The binder covers a surface of a DUF5723 domain-containing protein made of an exposed strand, the turn leading into it, and a neighbouring helix and loop. This surface offers backbone groups for strand pairing, hydrophobic side chains along its length, and scattered charges.

Target sequence: MKKISKFLATVLLIISFQLSYLTAEDFINTSLGQELLNLGLKFLDNPGDFFFNVHANNEDFSPVYADKNGSIRFNFLPAFLPFTWANINVKAKLFNEQEILPQIDLVGQYGDMLALRFISGDVEPSFNDYSGGIVFSKSATDETKLYGGVKYSNVAMNVKLSSSSVIEFGDFRVSELNFKVNDIFVFTGLVHQKDINKPSRLSVQMGYGFEYKKIVSRIMVSKKHMDLGMDIYPEGLFVIHPFLSYHWNF

Starting minibinder, 66 residues: EKALFRFEVPGEGYLEFRPSYSGEVARVVLRDAETGEELEWHDIPRGSAATFSSPNFSLTLEQKPR

In silico complex, binder last:
């Protein structure tokens, strides 16, 4: 228990801080590293909750603006220490809303703990995700659209120990560890745009992941090029995640 | 009968590894921690390794040489 927990805590520590050029072993030996190791041990008791919290809301599901054809969105999720996640989202409108028919958008996302790509030494970690989905939206009033959709998502973590064992448990050592989760999420929400000719809008959404069997929600305020909001994980490791992102509609 | 370690795998619940030793060979069993169902096992001699796999994870354990 203690040695494998220490290993996983070390991996989570690296992942969460996006450390550019420090090895996990050097950082672990600092007093900050020890405090974060203790926090990481708490996360290792529930790796499923950790994966859910870091990637379940990586994709923005709100519809493309009525007068636009798509968007690109870039965000960081420094929602809580010790981890930070960076991702890029792309949306493309396939079909404009019509009297009976909904607007249809395709969405895609890729995310990565970028600092892990600069780690060298006894631990070779990688942690990334991607997702793709479809969103249907329809005006309920002049100022409010309802939306819903589905996404397929994949998150993967691979850790290879390249030299002497960092993790031992009695007479055993771990040389490689992989986690890979594929899930289908369903989302529903609403967006309120008080002035249809301005980019300011509020969105509220709720989602459910069938593999995780957990609910996630989001409240987000959008401006011309910025989004600010909270991700809410009632059943997650951390309940509330504030976030900030940048976007460009075209 | 004590588990080496126990962990949650998303979509699969809690899993655990349990060793039993016979001389220089250890049998390590991967089982469902809540039901006790044995999912996979390997006999691992000293200096050898085995890989355990499930839909959402894999892990390679090596028994250290003497």
């Amino acid at each position: 228990m203690k040695k494998i927990s220490k290993f996983l805590a070390t991996v989570l520590l690296i992942i969460s801080f996006q450390l550019s050029y420090l090895t996990a072993e050097d950082f672990i030996n600092t007093s900050l590293g020890q405090e974060l190791l203790n926090l990481g041990l708490k996360f290792l008791d529930n790796p499923g909750d950790f994966f859910f919290n870091v990637h379940a809301n990586n994709e923005d599901f709100s519809p493309v603006y009525a007068d636009k054809n798509g968007s690109i969105r870039f965000n960081f999720l420094p929602a809580f220490l010790p981890f930070t996640w960076a991702n890029i989202n792309v949306k493309a409108k396939l079909f404009n809303e019509q009297e009976i028919l909904p607007q249809i958008d395709l969405v895609g996302q890729y995310g990565d703990m970028l600092a892990l790509r600069f780690i060298s030494g006894d631990v070779e970690p990688s942690f990334n995700d991607y997702s793709g989905g479809i969103v249907f939206s329809k005006s309920a009033t002049d100022e409010t659209k309802l939306y819903g959709g589905v996404k397929y998502s994949n998150v993967a973590m691979n850790v290879k120990l390249s030299s002497s064992s960092v993790i031992e448990f009695g007479d055993f050592r771990v040389s490689e560890l992989n986690f890979k989760v594929n899930d289908i999420f369903v989302f529903t929400g609403l967006v309120h745009q008080k002035d249809i000719n301005k980019p300011s809008r509020l969105s509220v959404q709720m989602g459910y992941g069938f593999e995780y069997k957990k609910i996630v929600s989001r409240i987000m305020v959008s401006k011309k090029h910025m989004d600010l909001g909270m991700d809410i994980y009632p059943e997650g490791l951390f309940v509330i995640h504030p976030f900030l992102s940048y976007h460009w509609n075209f | 009968e004590k588990a080496l370690f126990r962990f949650e795998v998303p979509g699969e619940g809690y899993l655990e590894f349990r060793p039993s030793y016979s001389g220089e060979v250890a049998r390590v069993v991967l089982r469902d921690a809540e039901t006790g169902e044995e999912l996979e096992w390997h006999d691992i001699p000293r200096g050898s390794a085995a890989t355990f796999s499930s839909p959402n994870f894999s892990l390679t354990l090596e028994q250290k040489p003497r």

The binder's last strand and its flanking residues, N56 to K64, pair with the target backbone between K180 and D171. Its first strand and the following loop cover adjacent side chains, including target F169, F179 and V181. All structures here are modelled, and every effect on binding is an estimate that no experiment has tested. Each trial mutates the best design so far, called the parent.

## Trial 1: F7→Y

Binder F7, in the first strand, rests on target F179. The mutation seems to matter little for predicted binding, and the parent stays. The binder shifts, leaving Y7 only grazing target L41. The hydroxyl may suit the original hydrophobic site poorly, with new contacts elsewhere compensating.

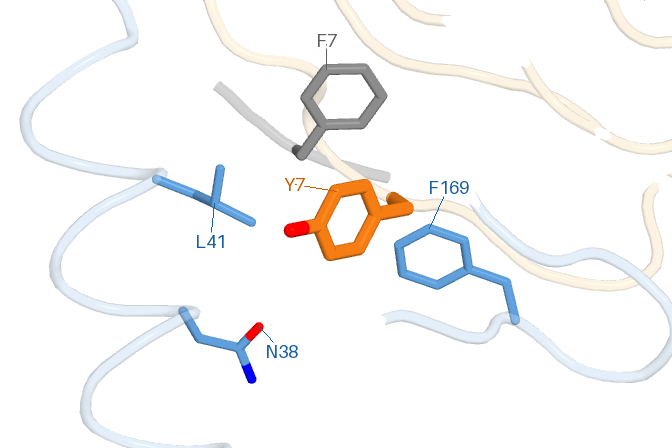
F7→Y near target N38, L41 and F169, with the old side chain in gray, the new one in orange and target residues in blue. Dashes in these pictures mark polar contacts in a single prediction; the text follows the consensus of the predictions, so the two can differ.

## Trial 2: L61→W + E62→M + Q63→S

In the pairing strand, L61 touches target V174, E62 forms a salt bridge with target R173, and Q63 lies against target F172. Introducing these mutations sharply decreases predicted affinity, so they are dropped. No reliable bound arrangement emerges. Tryptophan may crowd the paired strands, but its effect cannot be separated from the other two.

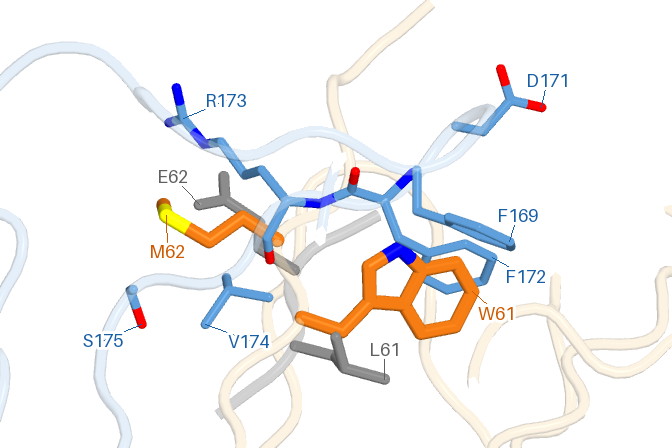
L61→W + E62→M overlaid on the parent's pose, near target F172, R173 and V174.

## Trial 3: L61→Q + Q63→I

Binder L61 and Q63 contact target V174 and F172, respectively. With these mutations, modelled binding appears greatly diminished, and the parent stays. The binder cannot be placed with confidence. This trial and the last both remove L61, suggesting a need for a medium-sized hydrophobic residue, though both also change Q63.

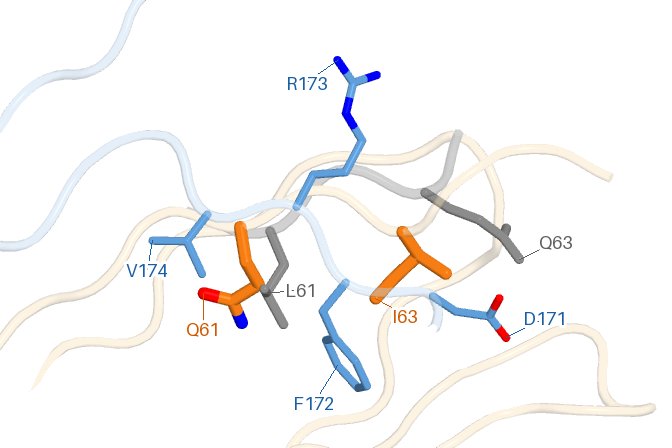
L61→Q + Q63→I beside target D171 through V174.

## Trial 4: E8→P + P55→K

First-strand E8 sits near the like charge of target D49, while loop residue P55 brushes target K180. Predicted binding stays about level, and neither mutation is kept. K55 forms a salt bridge with target E211, and P8 grazes target L41. The binder also shifts, taking L4 off target F169 and F172, which may cancel any electrostatic gain.

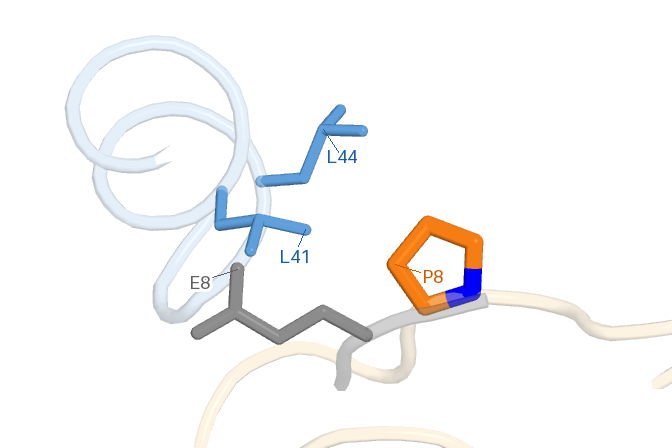
E8→P near target L41 and L44, with the parent overlaid on the new pose.

## Trial 5: F7→I

Binder F7 lays its ring against target F179. With isoleucine there, the binder's hold is predicted to tighten, and this variant becomes the parent. I7 keeps target F179 and adds P47. A compact, branched hydrophobic side chain probably fits between them better than either aromatic ring.

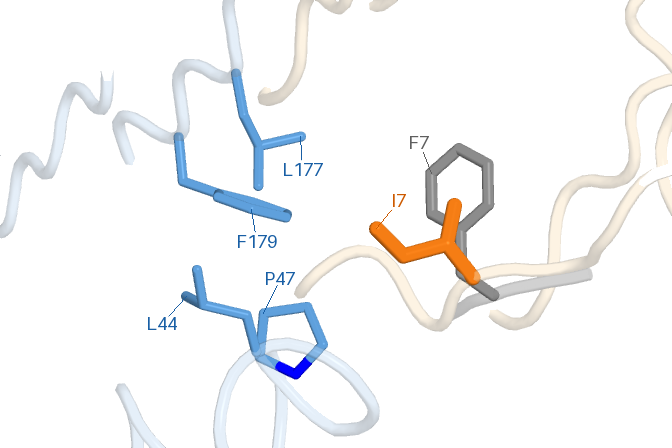
F7→I among target L44, P47, L177 and F179.

## Trial 6: P10→V + K64→W

Loop residue P10 nestles against target G48, F179, V181 and Y212. At the other end of the interface, K64 forms a salt bridge with target E168 and hydrogen-bonds to the target G170 backbone. In this variant, interaction is predicted to be disfavoured, and the parent stays.

V10 gains target E211 but loses G48 and F179. W64 lies across the target's turn without either of lysine's polar side-chain interactions, and the salt bridge from binder R46 to target D171 disappears. Either mutation could account for the decline.

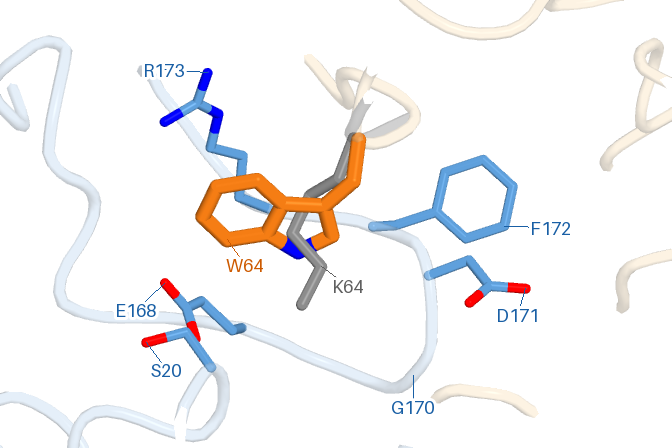
K64→W near target E168 and G170 through R173, with the parent overlaid.

## Trial 7: Y21→F + N56→E + F57→Y

Second-strand Y21 touches target F172. At the start of the pairing segment, N56 hydrogen-bonds to target E211, and F57 covers target L177 and F179. The combination seems to hurt predicted binding badly and is discarded. Without a dependable pose the cause is uncertain, but E56 could repel target E211, and Y57 could bury a hydroxyl.

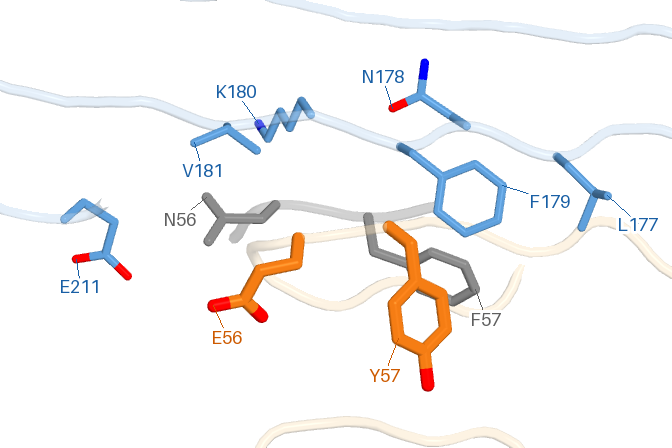
N56→E + F57→Y beside target L177 through V181 and E211.

## Trial 8: E8→K

Binder E8 lies near acidic target D49. Reversing its charge leaves predicted affinity essentially unchanged, so the parent stays. K8 only skims target D45, N46, P47 and F179 and forms no salt bridge, suggesting that charge here matters little.

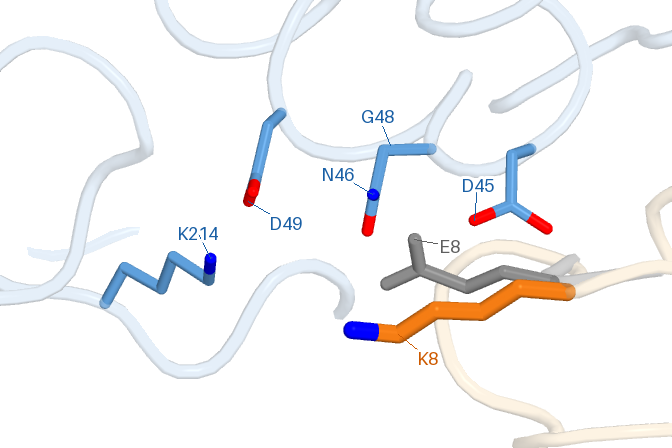
E8→K near target D45, N46 and D49.

## Trial 9: P10→F

Binder P10 sits among target G48, F179, V181 and Y212. With phenylalanine in its place, modelled binding appears diminished, and proline is retained. The binder moves so that F10 meets target K3, I4 and F7, while binder I7 leaves target F179. The original niche is probably too small for the aromatic ring.

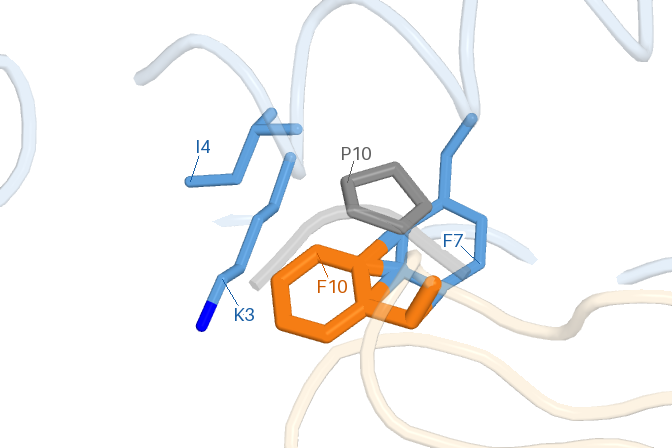
P10→F against target K3, I4 and F7, with the parent overlaid.

## Trial 10: L4→F + K64→R

Near the binder's N terminus, L4 contacts target F169 and F172, while near its C terminus K64 pairs with target E168. Predicted binding goes down, and both mutations are dropped. R64 keeps that salt bridge and adds one to target D171, but F4 finds no stable partner, and binder N56 loses its hydrogen bond to target E211. The losses apparently outweigh the extra charge pair.

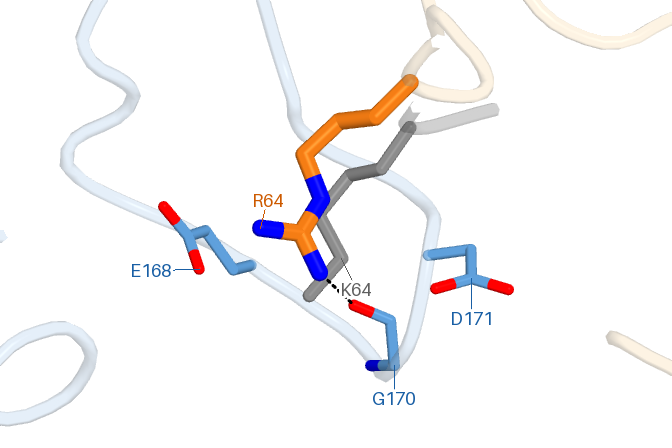
K64→R near target E168, G170 and D171, with the parent overlaid.

## Trial 11: F57→M + E62→R

In the pairing strand, F57 covers target L177 and F179, and E62 lies alongside target R173. With both mutations, the binder's grip is expected to stay about the same, and the parent remains. M57 keeps both hydrophobic contacts. R62 brings a like charge near target R173 but preserves the backbone hydrogen bond, which may explain the tolerance, although opposing effects could also cancel.

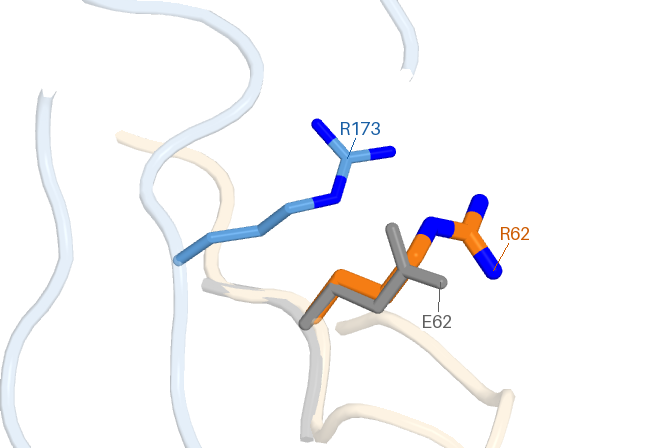
E62→R beside target R173.

## Trial 12: K2→P + G11→L + L59→I

Binder K2 has no stable target contact, loop residue G11 hardly reaches target E211, and pairing-strand L59 rests on target V174 and L177. In this variant, interaction is predicted to be favoured, and all three mutations carry forward.

L11 now lies against target V181, E211 and Y212, and neighbouring binder P10 gains target F51. I59 keeps leucine's partners, and P2 remains free. The new packing at position 11 is the likeliest reason, though no variant isolates it.

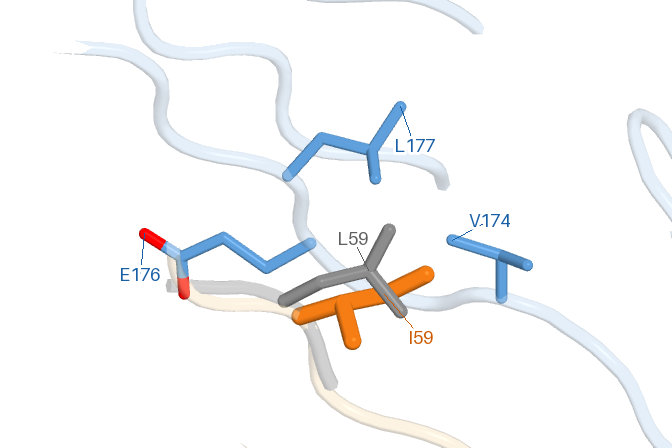
L59→I beside target V174, E176 and L177.

## Trial 13: N56→A

Binder N56 hydrogen-bonds to the target K180 backbone through both its main chain and its side chain. Alanine seems to hurt predicted binding and is not kept. Only the main-chain bond survives, and the binder shifts, pulling I7 off target F179. The amide may help pin this end of the paired strands.

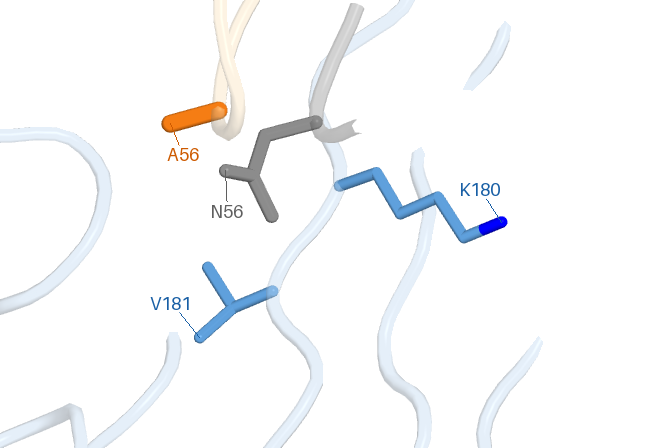
N56→A beside target K180 and V181.

## Trial 14: A3→P + F57→M

A3, in the binder's N-terminal loop, makes no lasting contact, while F57 covers target L177 and F179. Introducing the pair increases predicted affinity, making this the parent. P3 meets target G170, and M57 keeps target F179 but not L177. Since F57→M brings no net gain in trial 11, proline's new contact and rigidity may be responsible, though the backgrounds differ.

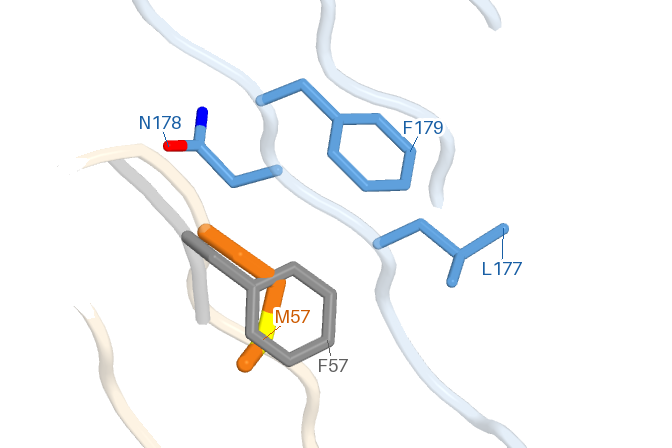
F57→M beside target L177, N178 and F179.

## Trial 15: E8→P + V29→T

Binder E8 now leans on target P47, while third-strand V29 has no stable target contact. With these mutations, modelled binding appears greatly diminished, and the parent stays. Neither new residue engages the target, and the binder shifts, separating I7 from target F179 and P10 from target P47 and F51. E8→P is tolerated in trial 4, so T29 or the combination may disturb the binder's sheet. The contacts do not settle this.

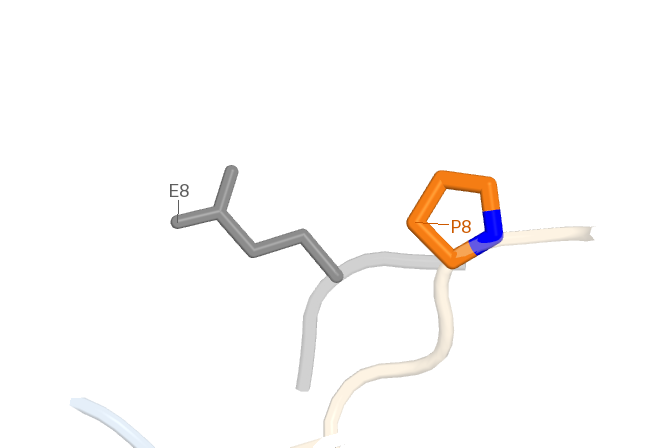
E8→P with the parent overlaid and no target residue close enough to draw.

## Trial 16: I59→W + L61→I

Along the pairing strand, I59 touches target L177, and L61 touches target F169 and V174. Predicted binding falls steeply, and the pair is dropped. W59 still reaches target L177, but I61 moves to target F172, and binder I7 loses target F179. Tryptophan's bulk may force the shift, though branching at position 61 could contribute.

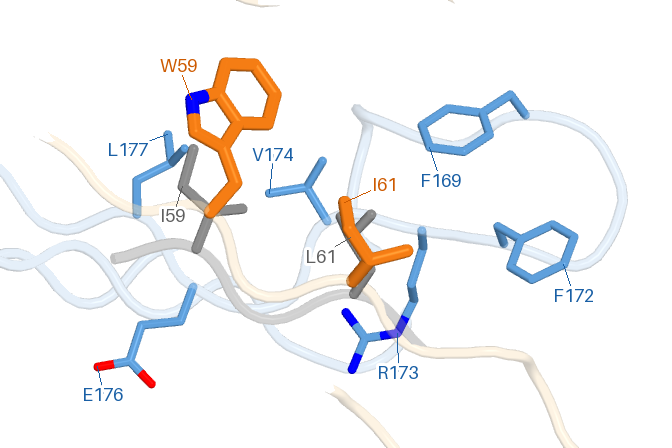
I59→W + L61→I near target F169, F172, V174 and L177.

## Trial 17: E8→P + Y14→P + Q63→H

Binder E8 contacts target P47, second-strand Y14 has no lasting target partner, and Q63 lies against target D171 and F172. With all three mutations, the binder's hold is predicted to change little, so the parent stays. P8 touches target L44 and P47, P14 remains free, and H63 keeps glutamine's partners. The largely preserved contacts probably explain the tolerance.

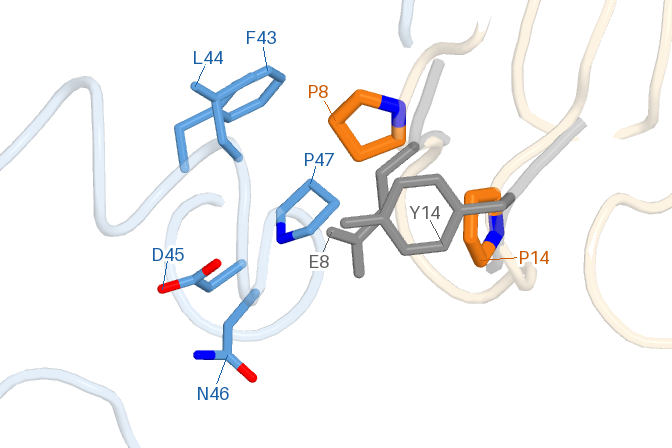
E8→P + Y14→P with target F43 through P47.

## Trial 18: L4→P + F5→W + F17→W

Binder L4 grazes target F169, first-strand F5 sits against target I167, F169 and V174, and second-strand F17 also meets target F169. In this variant, interaction is predicted to be strongly disfavoured, and the parent stays.

The binder shifts: W17 reaches target F169 and F172, but W5 only brushes target G170, and P4 has no stable contact. Two larger rings probably overfill this hydrophobic cluster, although the proline may also play a part.

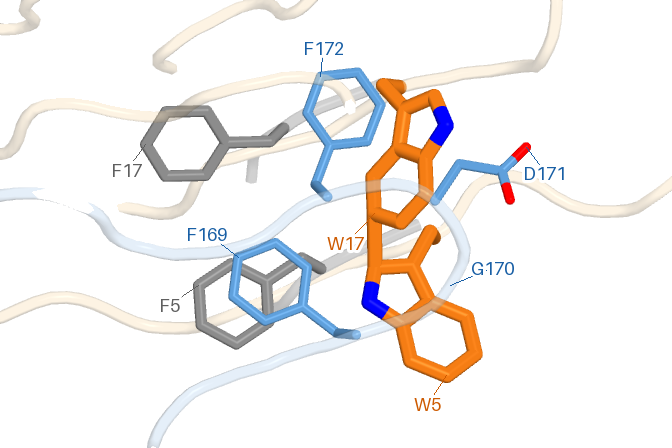
F5→W + F17→W near target F169 through F172, with the parent overlaid.

## What the predictions favour

The best design comes from trial 14 and carries K2→P + A3→P + F7→I + G11→L + F57→M + L59→I. It is predicted to bind far better than the start, with a confidently modelled interface.

Final sequence: EPPLFRIEVPLEGYLEFRPSYSGEVARVVLRDAETGEELEWHDIPRGSAATFSSPNMSITLEQKPR

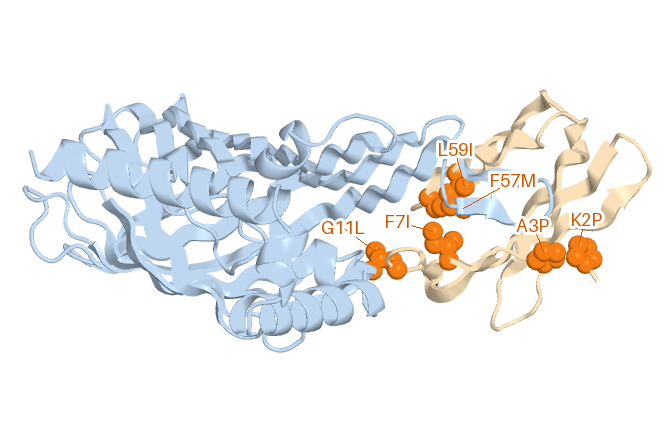
The final complex, with the target in pale blue, the binder in pale orange and the mutated side chains as orange spheres.

The predictions favour a binder strand paired with target D171 to K180 and secured by polar side chains at both ends: asparagine at binder position 56 for the target K180 backbone, and a positive charge at 64 for target E168. Between them, they favour methionine or phenylalanine at 57, isoleucine or leucine at 59, and leucine at 61, covering target F179, L177 and V174.

Beside that strand, isoleucine at binder position 7 is the only gain traced to a single mutation. Compact P10 and hydrophobic L11 extend the coverage from target F179 to V181 and Y212, while binder F5, F17 and Y21 surround target F169 and F172.

Charge reversals at binder positions 8 and 62 show no predicted benefit. The models argue against an aromatic ring at 10 and against trimming N56 to alanine. Tryptophan at 5, 17, 59, 61 or 64, an acid at 56 and added polarity at 29, 57 or 61 also look best avoided, although that evidence comes only from combined mutations.